Side-chain swaps in a minibinder against a sigma-70 family sigma factor

The target, a sigma-70 family RNA polymerase sigma factor, has the sequence: MDSLTNIEYRYLDIVLSKYRHLPSRIARRKLEIETFHATDVNIGGGKTNQVTKRTEWLVERFDSDVKLKGLECQQRAVEATIELLDDTMKRVFELRWIDGYTPEEIAELTNSTVKNTQKRLERIMEIFADYWGWT

The starting design, a minibinder of 94 residues, has the sequence: SDNYTPEEVEEMLDEVADEIPEEYEDDYLIMFLLLILETFRARGLNNYRLLMDMIESFIDNYDDYYEEFRDEGGSAIVMREIVEDFVTDFAAAN

The predicted pose of the binder on its target:
């Protein structure tokens, strides 16, 4: 498997840094879909039959929304990546892309070298790129 | 002239890629610019002035490209498509 280029590693680093915001972005997009389509569909006050039809209609809208599907695809790729990582690598992920530490700071925090930390970060980005469909 | 050897292009692109995140704070702008560098590399382009002019032109029009990006879905696929089209059109015009 060929390594990613330096440019690609820098790009994926930024993509992963946005991961912590994905849940709120997904929730906001679902609300936007619900609110927009609420004005097009009579919602509320209905009987059980009305609620069931609204639920089915919303599921169809969520499944067809390109923006939401893109966000969900990214979230699934990150979640699959994290699931694969051992505890050491999960801590490296968290320090870099949740807490925002530099590779030098992470090396110090994990009692490792900067070179080894960079290899760990690159490995995580390679796994993510594969799950995400970048590679 | 401004045409570089393959080795000079690789060194130049690595240097520019290192500088972009330090020079700009807008993550989406940084991502767009990095994709411009990768597209330039992938197409075998080798003219330094062309690259710098591409970067300058994109930055000057960033608001329009960002609006298009968001309007079309704001996904990685859309960003790649915008960058691919930009590089194609700019290189053909210059």

The site is mostly helical. Target residues I7, Y11, I14, V15, W132 and W134 offer nonpolar surface, alongside the basic R10, K18, R25 and K67 and the acidic E8. The binder meets it chiefly through helices 2 and 4. All changes in binding described here, like the structures, come from computation and not from experiment. Every swap is made in the binder, and each mutant is compared with the incumbent, the best design so far.

The first mutant, E38->R, is predicted to weaken binding. On helix 2, E38 hydrogen-bonds to target T5 but lies against the like-charged E8. Arginine might seem a natural partner for E8, yet the mutant cannot be placed reliably on the target, so relieving the repulsion appears insufficient.

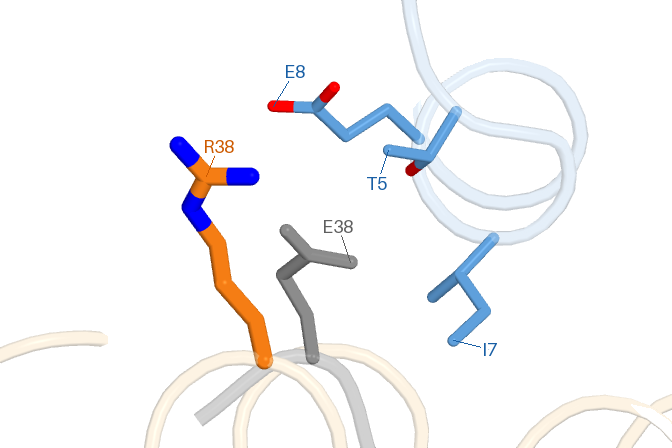
E38->R overlaid on the incumbent's pose near target T5, I7 and E8, with the old side chain gray, the new one orange and target residues blue. Here and below, any dashes link polar atoms that lie close in one sampled model; the discussion ignores those that don't recur across predictions.

A17->K brings a predicted loss. This helix 1 alanine only grazes target N6, I7 and R10. The lysine's position is uncertain, but a long cation could be unwelcome beside R10.

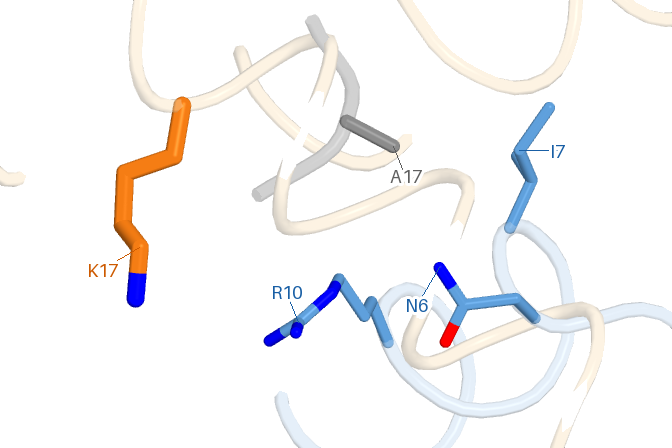
A17->K in the incumbent's pose, with target N6, I7 and R10.

With R80->Y, predicted affinity decreases. R80, on helix 4, rests against target W134. A tyrosine could in principle stack on that indole, but no dependable model of the complex supports such a contact.

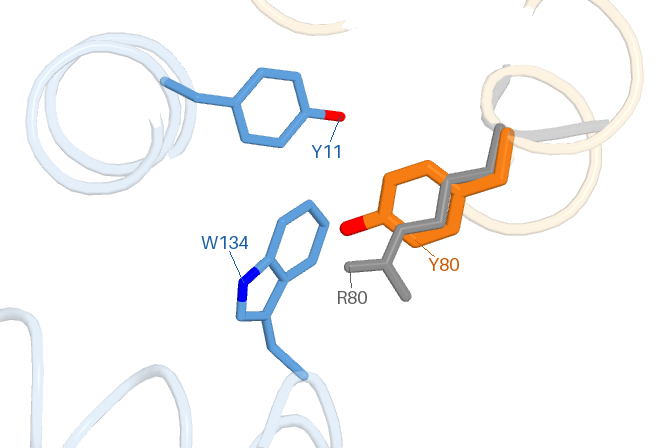
R80->Y overlaid on the incumbent, beside target Y11 and W134.

L37->F is also predicted to weaken binding. L37 meets target I7 from helix 2, one aliphatic group against another. The rigid ring may fit less well, though its contacts remain unresolved.

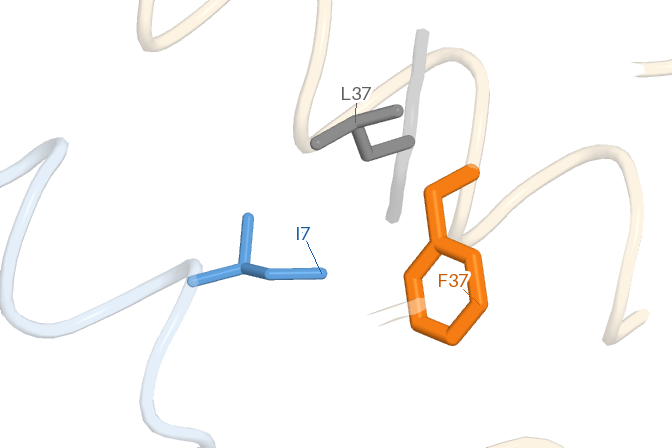
L37->F and target I7, in the incumbent's pose.

E38->K gives a large predicted loss. It removes the carboxylate that bonds to target T5, and no clear binding mode emerges. Both cations thus fare poorly here, despite the nearby target E8.

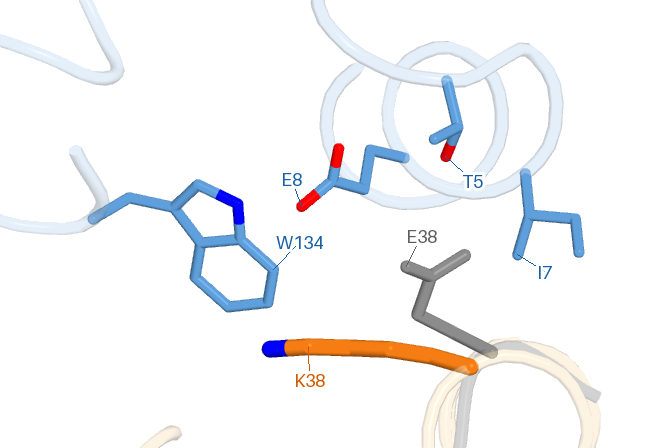
E38->K superposed on the incumbent, with target T5, I7, E8 and W134.

Predicted affinity falls sharply with A76->L. The alanine's methyl group, on helix 4, sits against target W132. The new arrangement is uncertain, but leucine plausibly needs more room than this close approach allows.

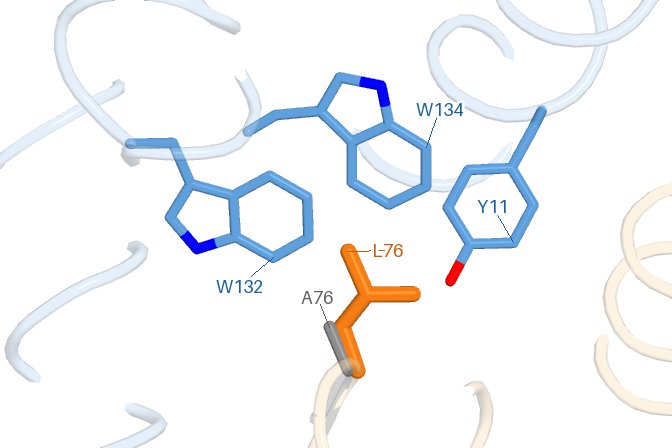
A76->L in the incumbent's pose, among target Y11, W132 and W134.

R41->P is predicted to weaken binding greatly. R41 has no persistent partner on the target and the mutant has no settled placement, so contacts do not explain the result. Proline lacks an amide hydrogen and probably disturbs helix 2, which bears much of the interface.

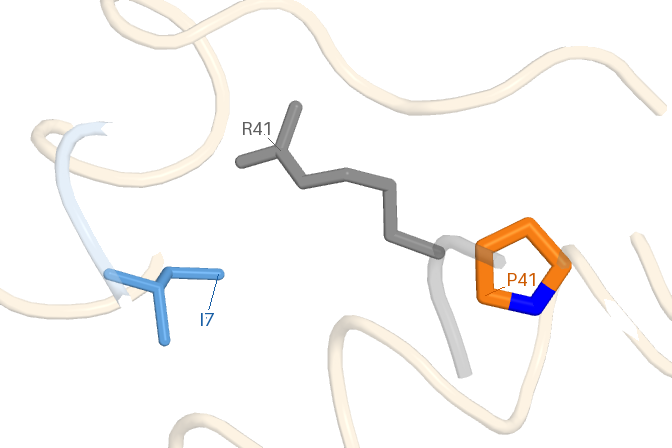
R41->P overlaid on the incumbent, with target I7.

Together, A17->L and I30->L produce a predicted loss. A17 lies at the edge of target N6, I7 and R10, while I30, on helix 2, contacts target I14. Added bulk or altered branching could spoil the fit, but the complex is poorly defined and the two effects cannot be separated.

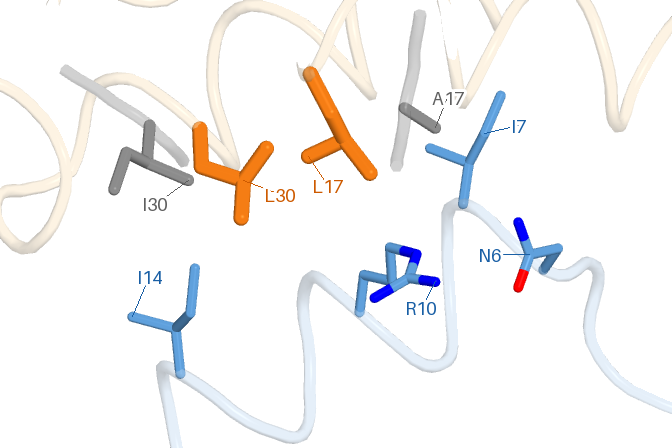
A17->L and I30->L in the incumbent's pose, with target N6, I7, R10 and I14.

For R80->E, the predicted loss is large. The long arginine that leans on target W134 gives way to a shorter, acidic side chain. With no trustworthy structure for this mutant, the cause is unclear.

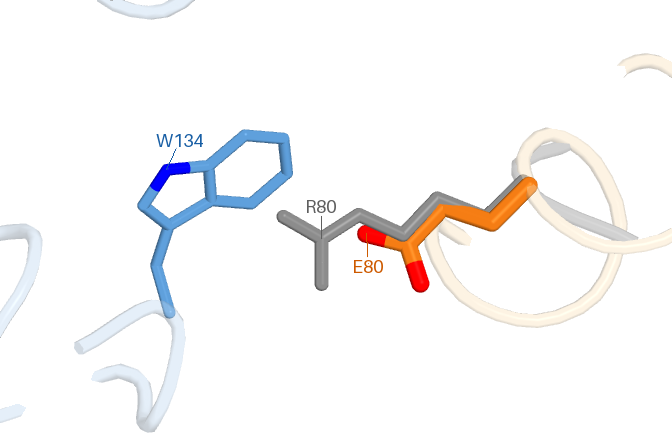
R80->E and target W134, superposed on the incumbent.

Combining L34->F with D71->W lowers predicted affinity. L34, on helix 2, lies against target I7 and R10, whereas D71, on helix 3, only brushes target K67. Crowding at 34 or the removal of an acid near K67 could be responsible, but where the rings settle is unknown.

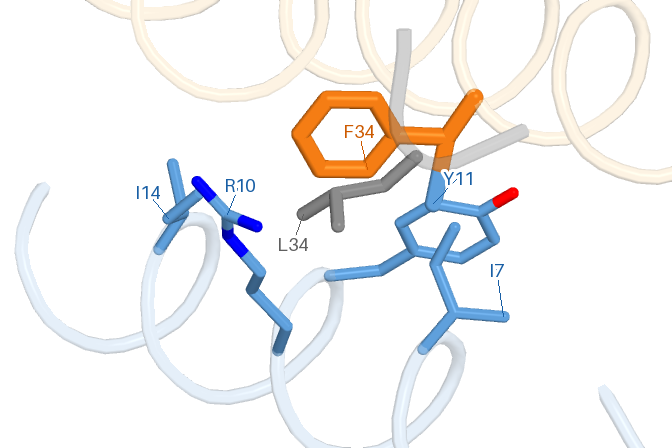
L34->F with target I7, R10, Y11 and I14.

Combining A42->R with R70->E raises predicted affinity, and this mutant becomes the incumbent. R70, on helix 3, holds a positive charge near target R25; E70 instead forms salt bridges with R25 and R28. On helix 2, R42 just reaches target W134, where alanine has no lasting contact. Binder Y28 also gains a hydrogen bond to target R25, and binder M31 and E72 meet target V15 and K67, respectively. Turning repulsion into attraction is a likely contributor, although neither swap is tested alone.

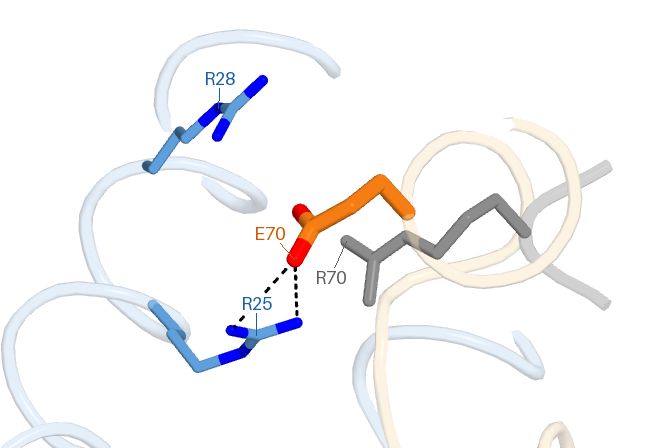
R70->E with target R25 and R28.

The pair M31->Y and E70->W is predicted to weaken binding severely. M31 spreads from helix 2 over target Y11, I14 and V15, a surface that may suit a flexible chain better than a ring. Tryptophan, meanwhile, cannot replace the salt bridges of E70. Either could matter, and the mutant's contacts are undetermined.

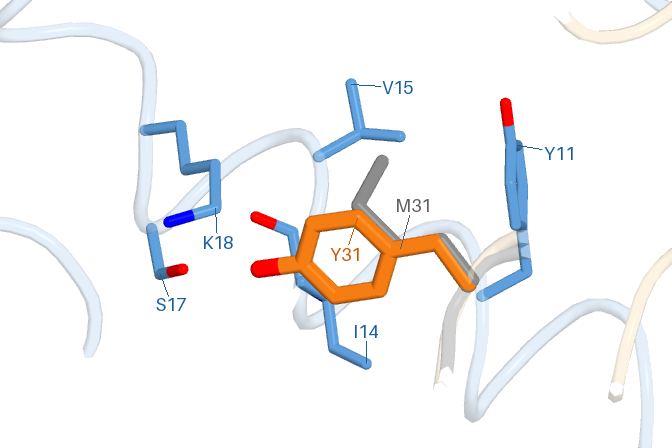
M31->Y in the incumbent's pose, with target Y11, I14, V15, S17 and K18.

M31->E with E72->N likewise gives a large predicted loss. The first swap offers a charge to the nonpolar patch under M31, and the second removes a helix 3 salt bridge to target K67. Both are plausible costs, though no reliable complex is available to distinguish them.

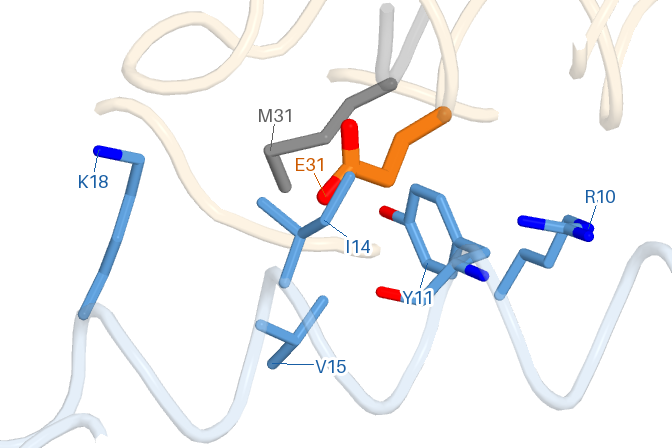
M31->E overlaid on the incumbent, with target R10, Y11, I14, V15 and K18.

When D18->H accompanies A76->L, predicted affinity drops steeply. D18, on helix 1, hydrogen-bonds to target N6 and pairs with R10, an ionic contact that a mostly neutral histidine would struggle to keep. The new geometry is uncertain, but leucine at 76, facing target W132, is already unfavorable alone and may suffice as an explanation.

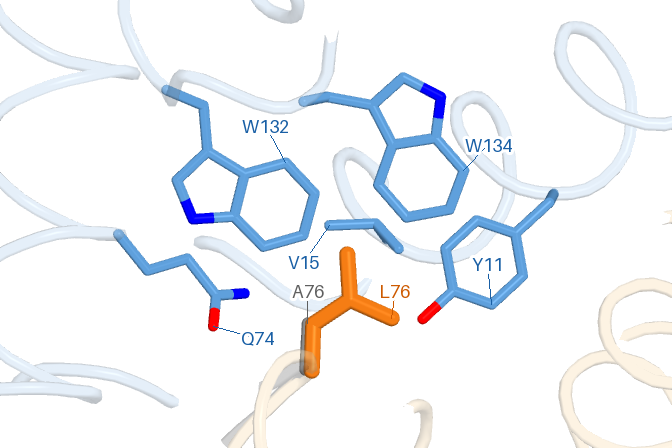
A76->L superposed on the incumbent, with target Y11, V15, Q74, W132 and W134.

E38->I is predicted to strengthen binding and is carried forward. Isoleucine gives up the hydrogen bond to target T5, ends the repulsion with E8, and nestles among I7, E8, Y11 and W134. Given the results with arginine and lysine, the position seems to prefer a compact nonpolar group to either charge. Elsewhere, binder A17 settles against target I7, and the backbones of A17 and I20 bond to target R10. Binder D18 loses its links to N6 and R10, and D27 leaves target I14.

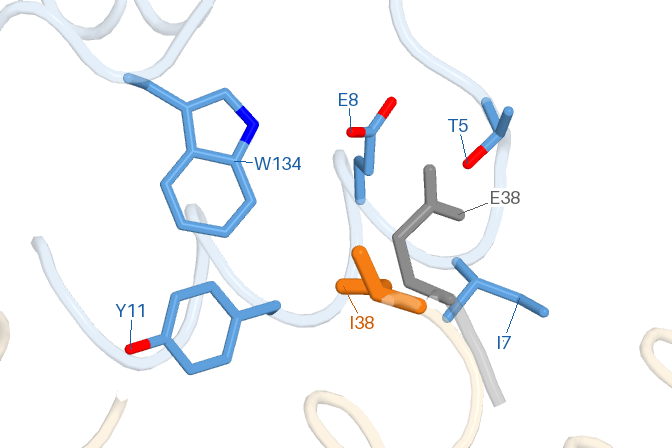
E38->I with target T5, I7, E8, Y11 and W134.

R80->E, made again on this incumbent, yields a large predicted gain and is kept. Here arginine touches target W134 and bonds to its backbone; glutamate keeps the packing and hydrogen-bonds to both W132 and W134. Binder I77 also comes against target C73 and W132, while M31 and E72 lose their packing with target K18 and K67. The same swap gives a large predicted loss in the starting design, so its value depends on the background. Perhaps the intervening swaps seat the binder where a short carboxylate can reach both tryptophans.

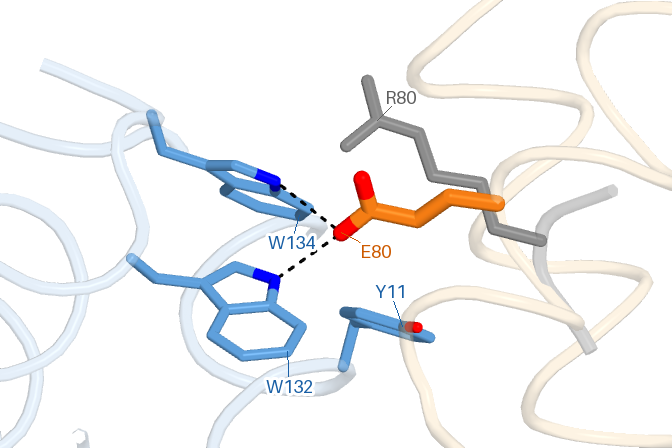
R80->E with target Y11, W132 and W134.

With I30->V and D71->P, predicted affinity decreases. Valine, one carbon smaller, only skims target R10 and I14, where isoleucine rests firmly on I14. The backbone hydrogen bond at 71 moves from target K67 to R25, while binder E70 trades R25 for K67. Binder Y28 also loses its bond to R25, and E80 its packing on W134. New contacts from M31 and R41 to target K18 and T5 apparently do not compensate, and neither swap can be singled out.

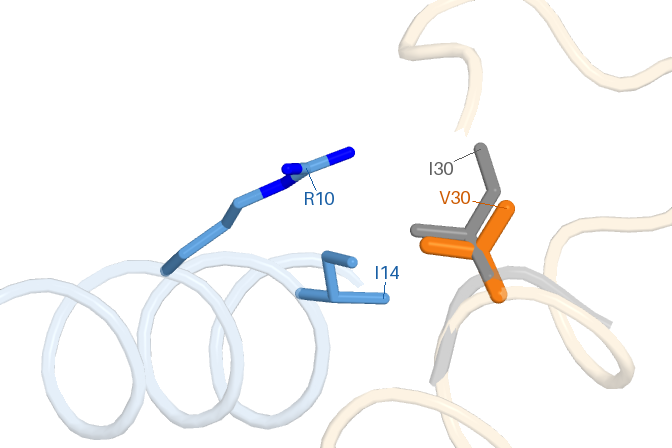
I30->V with target R10 and I14.

L35->D leads to a predicted loss. From helix 2, leucine spans target Y11 and W134, but aspartate reaches only Y11. Binder E80 also lets go of W134, bonding to Y11 and leaning on W132, while A76 gains contact with target V15. A short, charged group seems a poor cover for this aromatic surface.

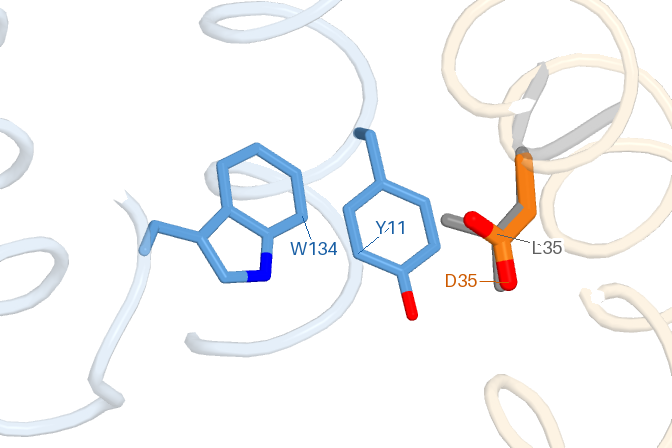
L35->D with target Y11 and W134.

A76->P together with E80->L is predicted to weaken binding markedly. Proline still touches target W132 and lies against Q74, but the backbone hydrogen bond to Q74 is gone. Leucine cannot reproduce the bonds of E80 to the tryptophans and finds no stable contact. Binder E70, S75 and I77 also part from target R25, G70 and C73, respectively. Helix 4 appears to lose its polar anchors, with each swap's share unknown.

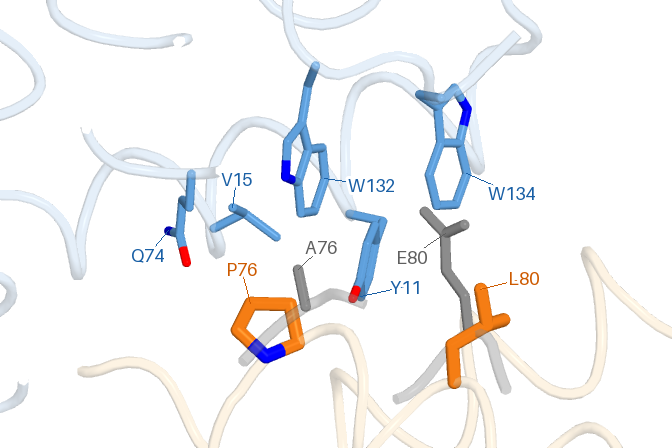
A76->P and E80->L with target Y11, V15, Q74, W132 and W134.

The best design overall carries E38->I, A42->R, R70->E and R80->E. It shows a large predicted gain over the start, and its interface is modelled with confidence.

Its sequence is: SDNYTPEEVEEMLDEVADEIPEEYEDDYLIMFLLLILITFRRRGLNNYRLLMDMIESFIDNYDDYYEEFEDEGGSAIVMEEIVEDFVTDFAAAN

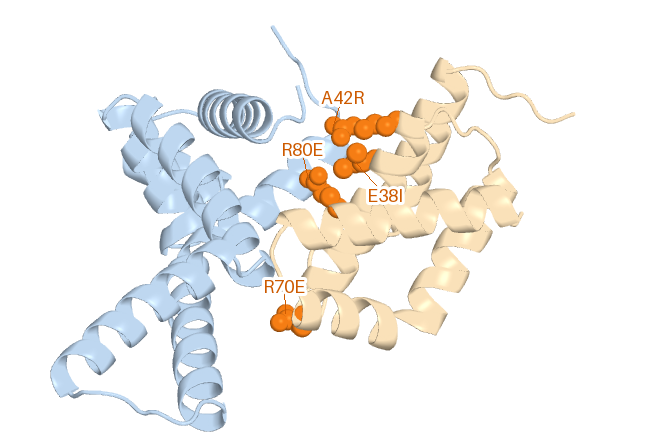
The final complex, with the target pale blue, the binder pale orange and the side chains that differ from the start as orange spheres.

The predictions favor a binder with a nonpolar, nonaromatic face on helix 2, where I30, M31, L34, L35, L37 and I38 cover target I7, Y11, I14, V15 and W134. Around that face they favor complementary charges: binder D27 against target K18, E70 against R25 and, in the final model, R42 against E8. A small residue at 17 suits the approach to target R10, which is held by backbone hydrogen bonds. On helix 4, the preferred arrangement has alanine at 76, touching target W132 and bonding through its backbone to Q74, with I77 against C73 and W132. Glutamate at 80 engages both target tryptophans, but its predicted benefit appears only in the design that already has I38, R42 and E70.

The predictions disfavor charge at 38, an acid at 35, bulkier side chains at 17, 37 and 76, and proline within helix 2. On the weaker evidence of paired swaps, they also argue against reshaping I30, replacing M31 with a ring or an acid, enlarging L34, and removing the helix 3 acids that face the target's basic residues.